# Designing a nanobody against Prophage pi2 protein 07

How can a binder grip a surface where exposed charges lie beside aromatic rings? Covering a ring is usually favorable, but burying a charge strips away water that new polar partners must replace. This site on Prophage pi2 protein 07, from Sporolactobacillus, poses that problem across helices and an adjoining loop.

Target sequence: MENVQIILNEKFLQAEVQKLIRAEMVWWHMDDLRAKTGKSQNWLKDNILYQPRFRKELETFTHFPESQGDKWCFIADKMEQFLKLHFRDIFVQEECKVRRLG

Starting nanobody: QVQLVESGGGLVQAGGSLRLSCAASGSIRYIIRMGWYRQAPGKQRELVATISFVGRTKYADSVKGRFTISRDNAKNTVYLQMNSLKPEDTAVYYCRHDVDQGDEFETYWGQGTQVTVSS

All structures and binding effects here are predicted by computation; none is measured. Numbering runs sequentially along each chain, without an antibody scheme. Each design mutates the parent, the best nanobody so far, in its binding loops, CDR1 to CDR3. Residues belong to the nanobody unless marked as the target's.

1. What happens with Ser52Ile in CDR2 and Asp103Thr in CDR3? Predicted affinity stays about level, and the parent is retained. Isoleucine rests against target Glu66 as serine does, while residue 103 only grazes the target in either form. Neither mutation appears to add a useful interaction.

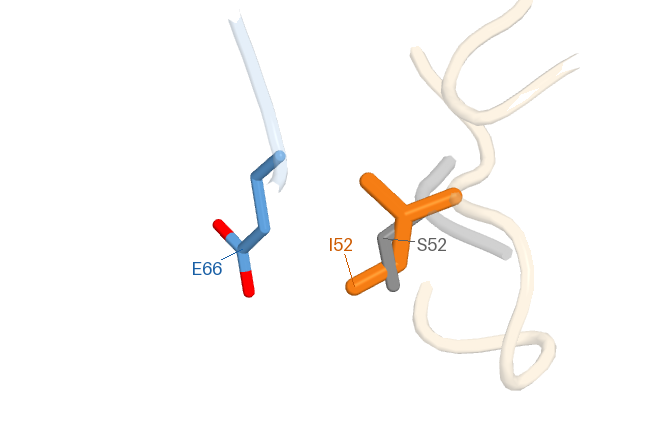
Ser52Ile beside target Glu66, with the old side chain gray, the new one orange and target residues blue. Only one of the repeated predictions is pictured each time, with dashes for its possible hydrogen bonds; the discussion ignores those that don't recur across predictions.

2. How does the nanobody fare with Arg56Ser in CDR2 and Asp100Phe in CDR3? The calculation strongly disfavors this design. In the parent, Arg56 forms a salt bridge with target Glu66, while Asp100 pairs with target Lys45 and hydrogen-bonds to target Tyr50. Losing those charges may be costly, but no reliable bound structure emerges to show it.

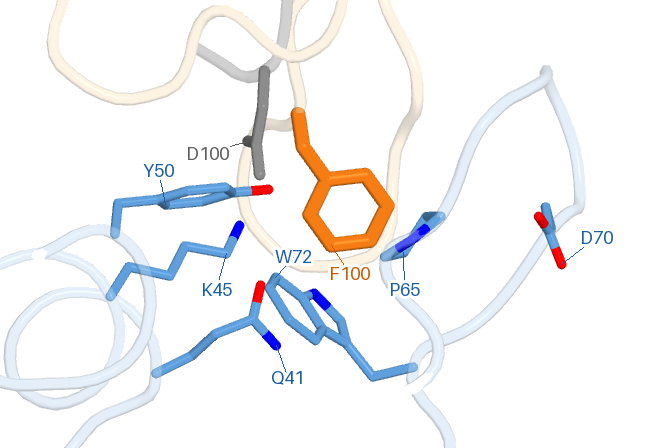
Asp100Phe with target Lys45, Tyr50 and their neighbors.

3. What about Tyr30Leu and Ile32His, both in CDR1? Predicted affinity falls sharply. The original residues both lie against target Tyr50, and Tyr30 hydrogen-bonds to target Asp46. Leucine cannot make that bond, and histidine makes position 32 more polar. Either could matter, though the design's placement is uncertain.

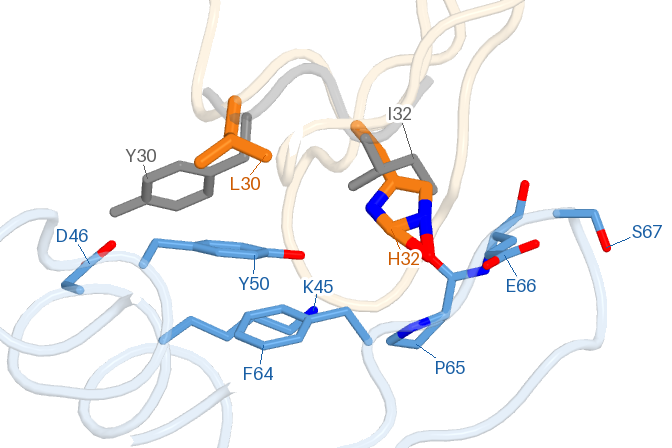
Tyr30Leu and Ile32His near target Asp46, Tyr50 and Glu66.

4. What follows from Arg33Leu in CDR1 and Phe105Ile in CDR3? This design is superior by the score and becomes the parent. Leucine gives up arginine's salt bridge and hydrogen bond to target Glu66, while isoleucine keeps contact with target Ser67 and Gln68 but leaves target Pro65. These losses do not explain the gain; perhaps burying arginine costs more than its bonds repay.

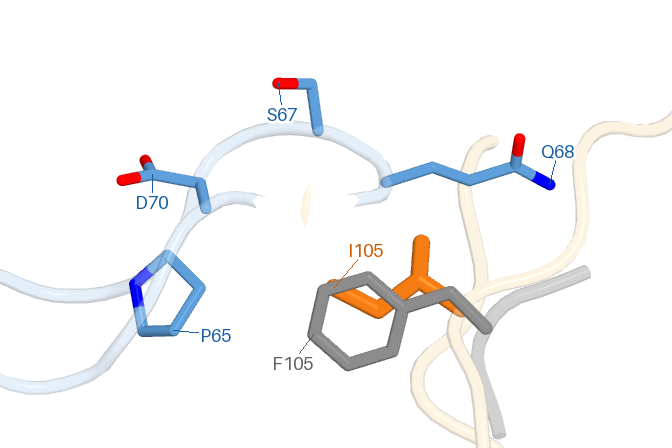
Phe105Ile beside target Pro65, Ser67 and Gln68.

5. Do Arg29Tyr in CDR1 and Phe53Thr in CDR2 suit the site? The pair is disfavored by the calculation. Position 29 trades its salt bridge with target Asp46 for a hydrogen bond. Threonine hydrogen-bonds to target Arg55 but lacks phenylalanine's packing against target Tyr50 and Phe64. The nanobody shifts and sheds further CDR2 contacts, suggesting that this loop needs a nonpolar anchor.

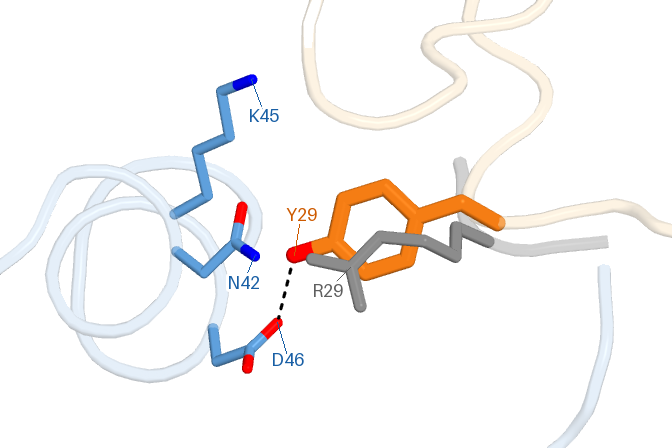
Arg29Tyr near target Asn42, Lys45 and Asp46.

6. How does CDR3 respond to Asp100Trp and Ile105Thr? The design is far inferior by the score, with no dependable binding arrangement. Bulky tryptophan cannot reproduce aspartate's charge pairing with target Lys45, and threonine offers less nonpolar surface to target Ser67 and Gln68. Both are plausible costs.

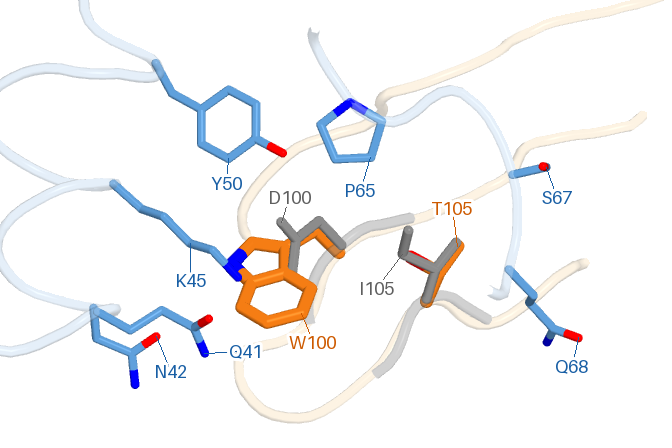
Asp100Trp and Ile105Thr laid onto the parent's pose, near target Lys45, Tyr50, Ser67 and Gln68.

7. Where do Val54Asp in CDR2 and Gly102Pro in CDR3 lead? The calculation has no clear preference, so the parent stays. Valine's packing against target Glu59 and Phe64 gives way to a negative charge near target Glu66. Proline loses glycine's backbone hydrogen bonds to target Gln41 and Lys45. The nanobody moves, however, and new contacts with target Pro65 and Ser67 may compensate.

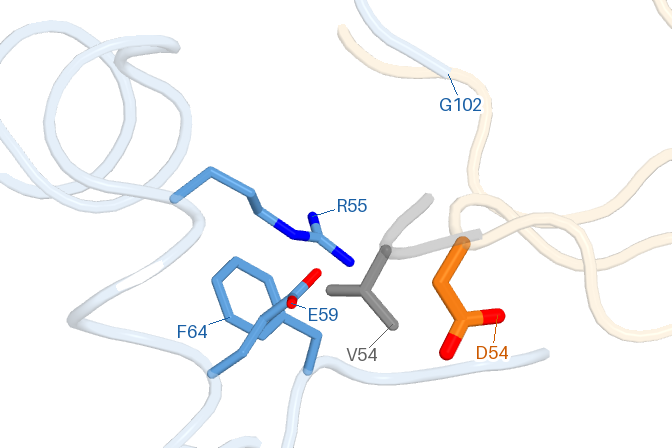
Val54Asp with target Arg55, Glu59 and Phe64.

8. What is the effect of Tyr30Asn in CDR1 with Glu106Tyr in CDR3? Predicted affinity falls. The shorter asparagine still touches target Tyr50 but loses the hydrogen bond and packing with target Asp46. Residue 106 makes no consistent target contact in either form, so position 30 is the likelier cause.

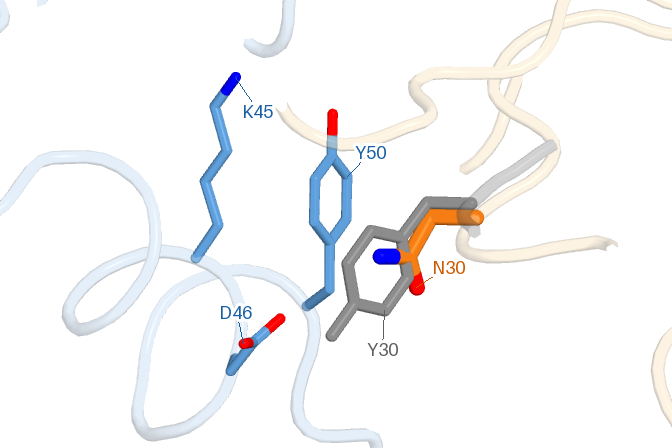
Tyr30Asn beside target Lys45, Asp46 and Tyr50.

9. How do Tyr30Asp and Gly102Ala compare with the parent? They are heavily disfavored by the calculation, and the complex is poorly defined. In the parent's arrangement, aspartate would face target Asp46, replacing a hydrogen bond with likely repulsion. Alanine might also disturb the backbone bonds that glycine makes.

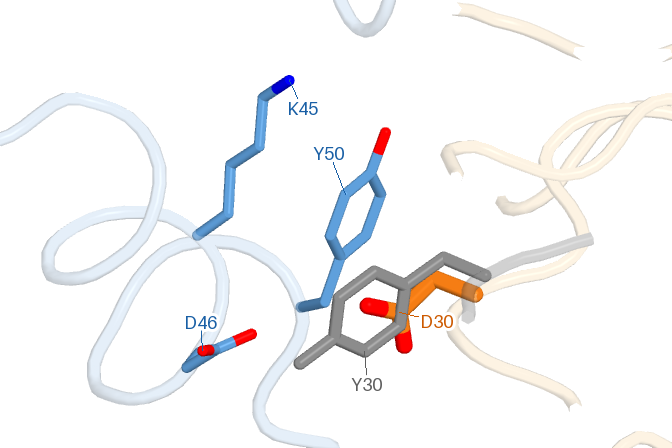
Tyr30Asp beside target Lys45, Asp46 and Tyr50.

10. What if CDR2 takes Ser52Asn and Phe53Ile? Predicted affinity rises, and both mutations carry forward. Asparagine adds a hydrogen bond to target Glu66, while isoleucine preserves packing against target Tyr50 and Phe64, so an aromatic ring seems unnecessary here. The pair succeeds despite losing position 53's backbone bond to target Arg55 and the salt bridge from Arg56 to target Glu66.

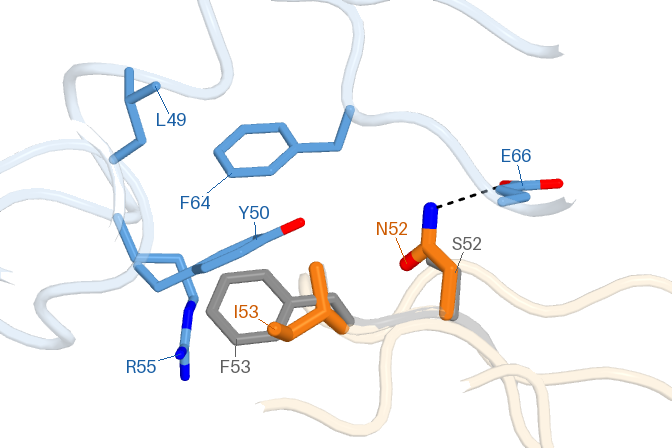
Ser52Asn and Phe53Ile among target Tyr50, Arg55, Phe64 and Glu66.

11. What comes of Tyr30Arg and Arg56Asn? By the score, the result is far inferior, and its position on the target is unresolved. Arg56 only brushes target Glu59 in this parent, so suspicion falls on losing Tyr30. A positive charge apparently cannot replace its combined fit to target Asp46 and Tyr50.

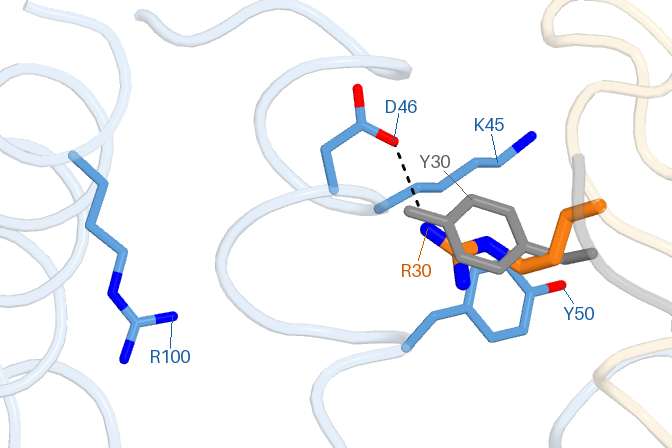
Tyr30Arg near target Lys45, Asp46 and Tyr50.

12. Does CDR3 benefit from Gly102Arg and Ile105Phe? Predicted affinity falls steeply. Arginine makes no lasting target contact, forfeiting glycine's backbone bonds to target Gln41 and Lys45. Asp103 picks up those partners and phenylalanine spreads along the target loop, but Ile32, Leu33 and Asp98 lose their contacts with that loop. The added bulk may spoil the fit.

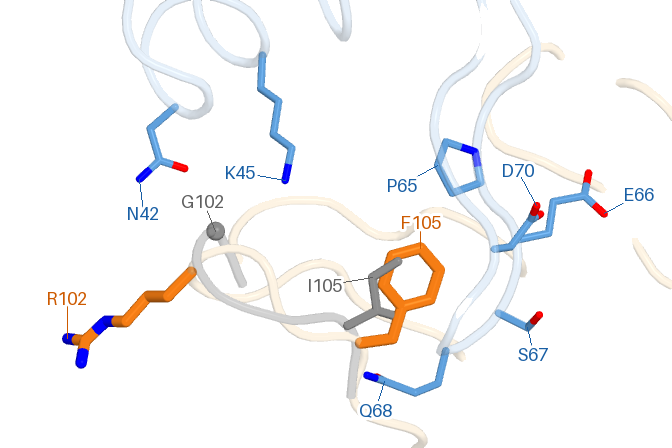
Gly102Arg and Ile105Phe with target Lys45 and the target loop from Pro65 to Gln68.

13. How do Asn52Ser and Arg56Lys perform in CDR2? The calculation disfavors them. Serine loses asparagine's hydrogen bond and packing with target Glu66, which lysine scarcely reaches. Leu33 and Asp98 also lose contacts. This fits a useful role for Asn52, without isolating it.

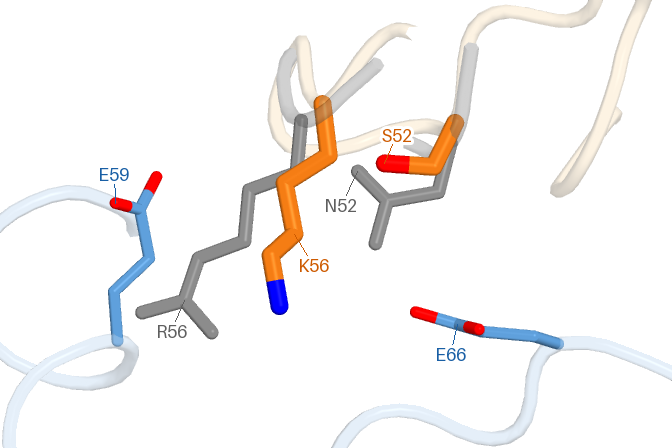
Asn52Ser and Arg56Lys near target Glu59 and Glu66.

14. What happens when Val54Asp is paired with Gly102Phe? Predicted affinity falls a long way. Aspartate gains a salt bridge with target Arg55 but approaches negatively charged target Glu59. Position 102 keeps its backbone bond to target Lys45 and loses the one to target Gln41. The nanobody shifts, separating Asn52 from target Glu66. Both parent and partner mutation differ from design 7, so the blame remains unsettled.

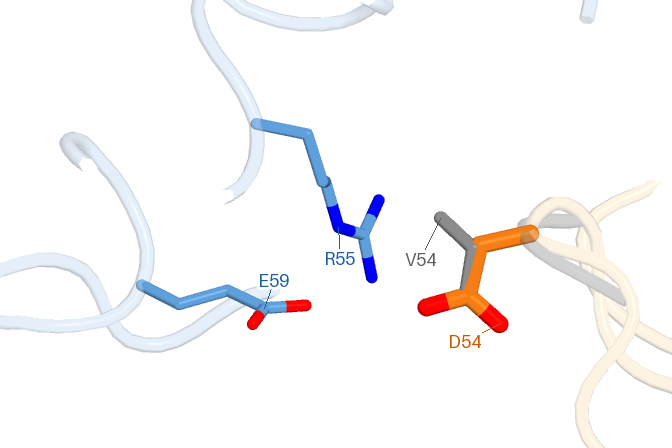
Val54Asp near target Arg55 and Glu59, with the parent laid onto the new pose.

15. What do Ile32Val in CDR1 and Asp98Asn in CDR3 bring? The calculation favors this design, making it the parent. Valine retains contact with target Tyr50 and Glu66. Position 98 exchanges packing against target Ser67 for a hydrogen bond to the backbone of target Glu66, plausibly because an amide can donate where aspartate cannot. Ile105 leaves target Gln68 and gains target Pro65 and Glu66.

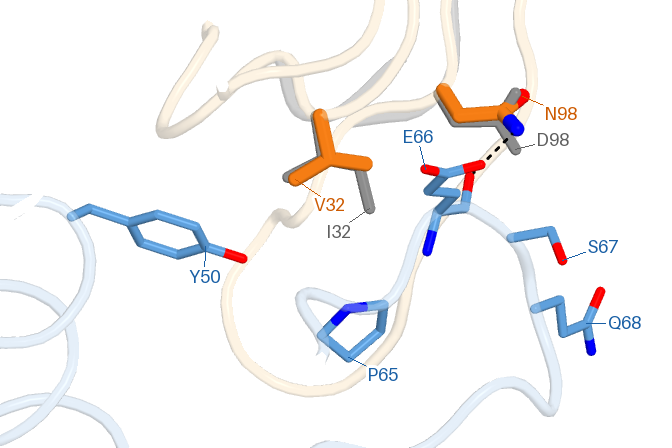
Ile32Val and Asp98Asn near target Tyr50, Glu66 and Ser67.

16. How does Tyr30Lys combine with Ile105Ser? The design is strongly disfavored by the calculation and yields no trustworthy complex. Lysine lacks the ring that lies against target Tyr50, and serine is probably too small to cover target Pro65, Glu66 and Ser67 as isoleucine does.

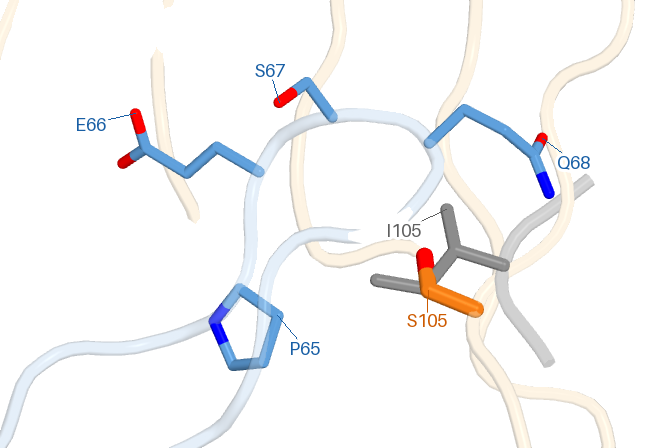
Ile105Ser beside target Pro65, Glu66, Ser67 and Gln68.

Design 15 is the best overall, far superior to the start by the score, with a confidently predicted interface. It carries Ile32Val, Arg33Leu, Ser52Asn, Phe53Ile, Asp98Asn and Phe105Ile.

Final sequence: QVQLVESGGGLVQAGGSLRLSCAASGSIRYIVLMGWYRQAPGKQRELVATINIVGRTKYADSVKGRFTISRDNAKNTVYLQMNSLKPEDTAVYYCRHNVDQGDEIETYWGQGTQVTVSS

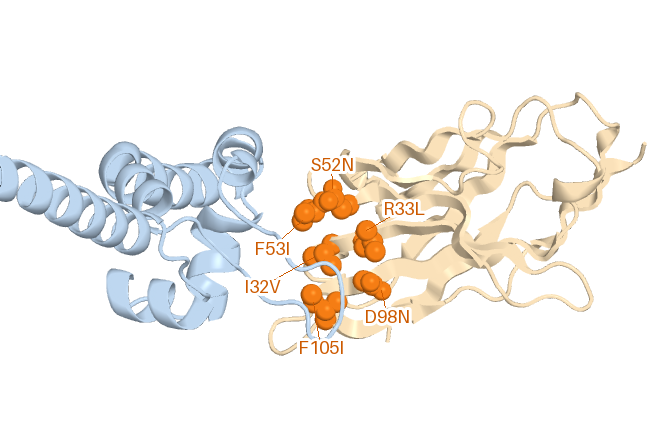
The final complex, with the target pale blue, the nanobody pale orange and mutated side chains as orange spheres.

What does this target want? Along its helical face, the predictions favor complementary charges: Arg29 for target Asp46, and Asp100 for target Lys45. They also favor Tyr30, which joins a hydrogen bond with aromatic packing, and a compact Gly102 that bonds through its backbone. Medium-sized nonpolar side chains at 32, 33, 53, 54 and 105 cover target Tyr50, Phe64 and the adjoining loop, while neutral amides at 52 and 98 hydrogen-bond to target Glu66.

Because the mutations come in pairs, these individual preferences are inferences. The predictions argue against replacing Tyr30, putting aromatic residues at 100 or large ones at 102, and using small polar side chains at 53 or 105.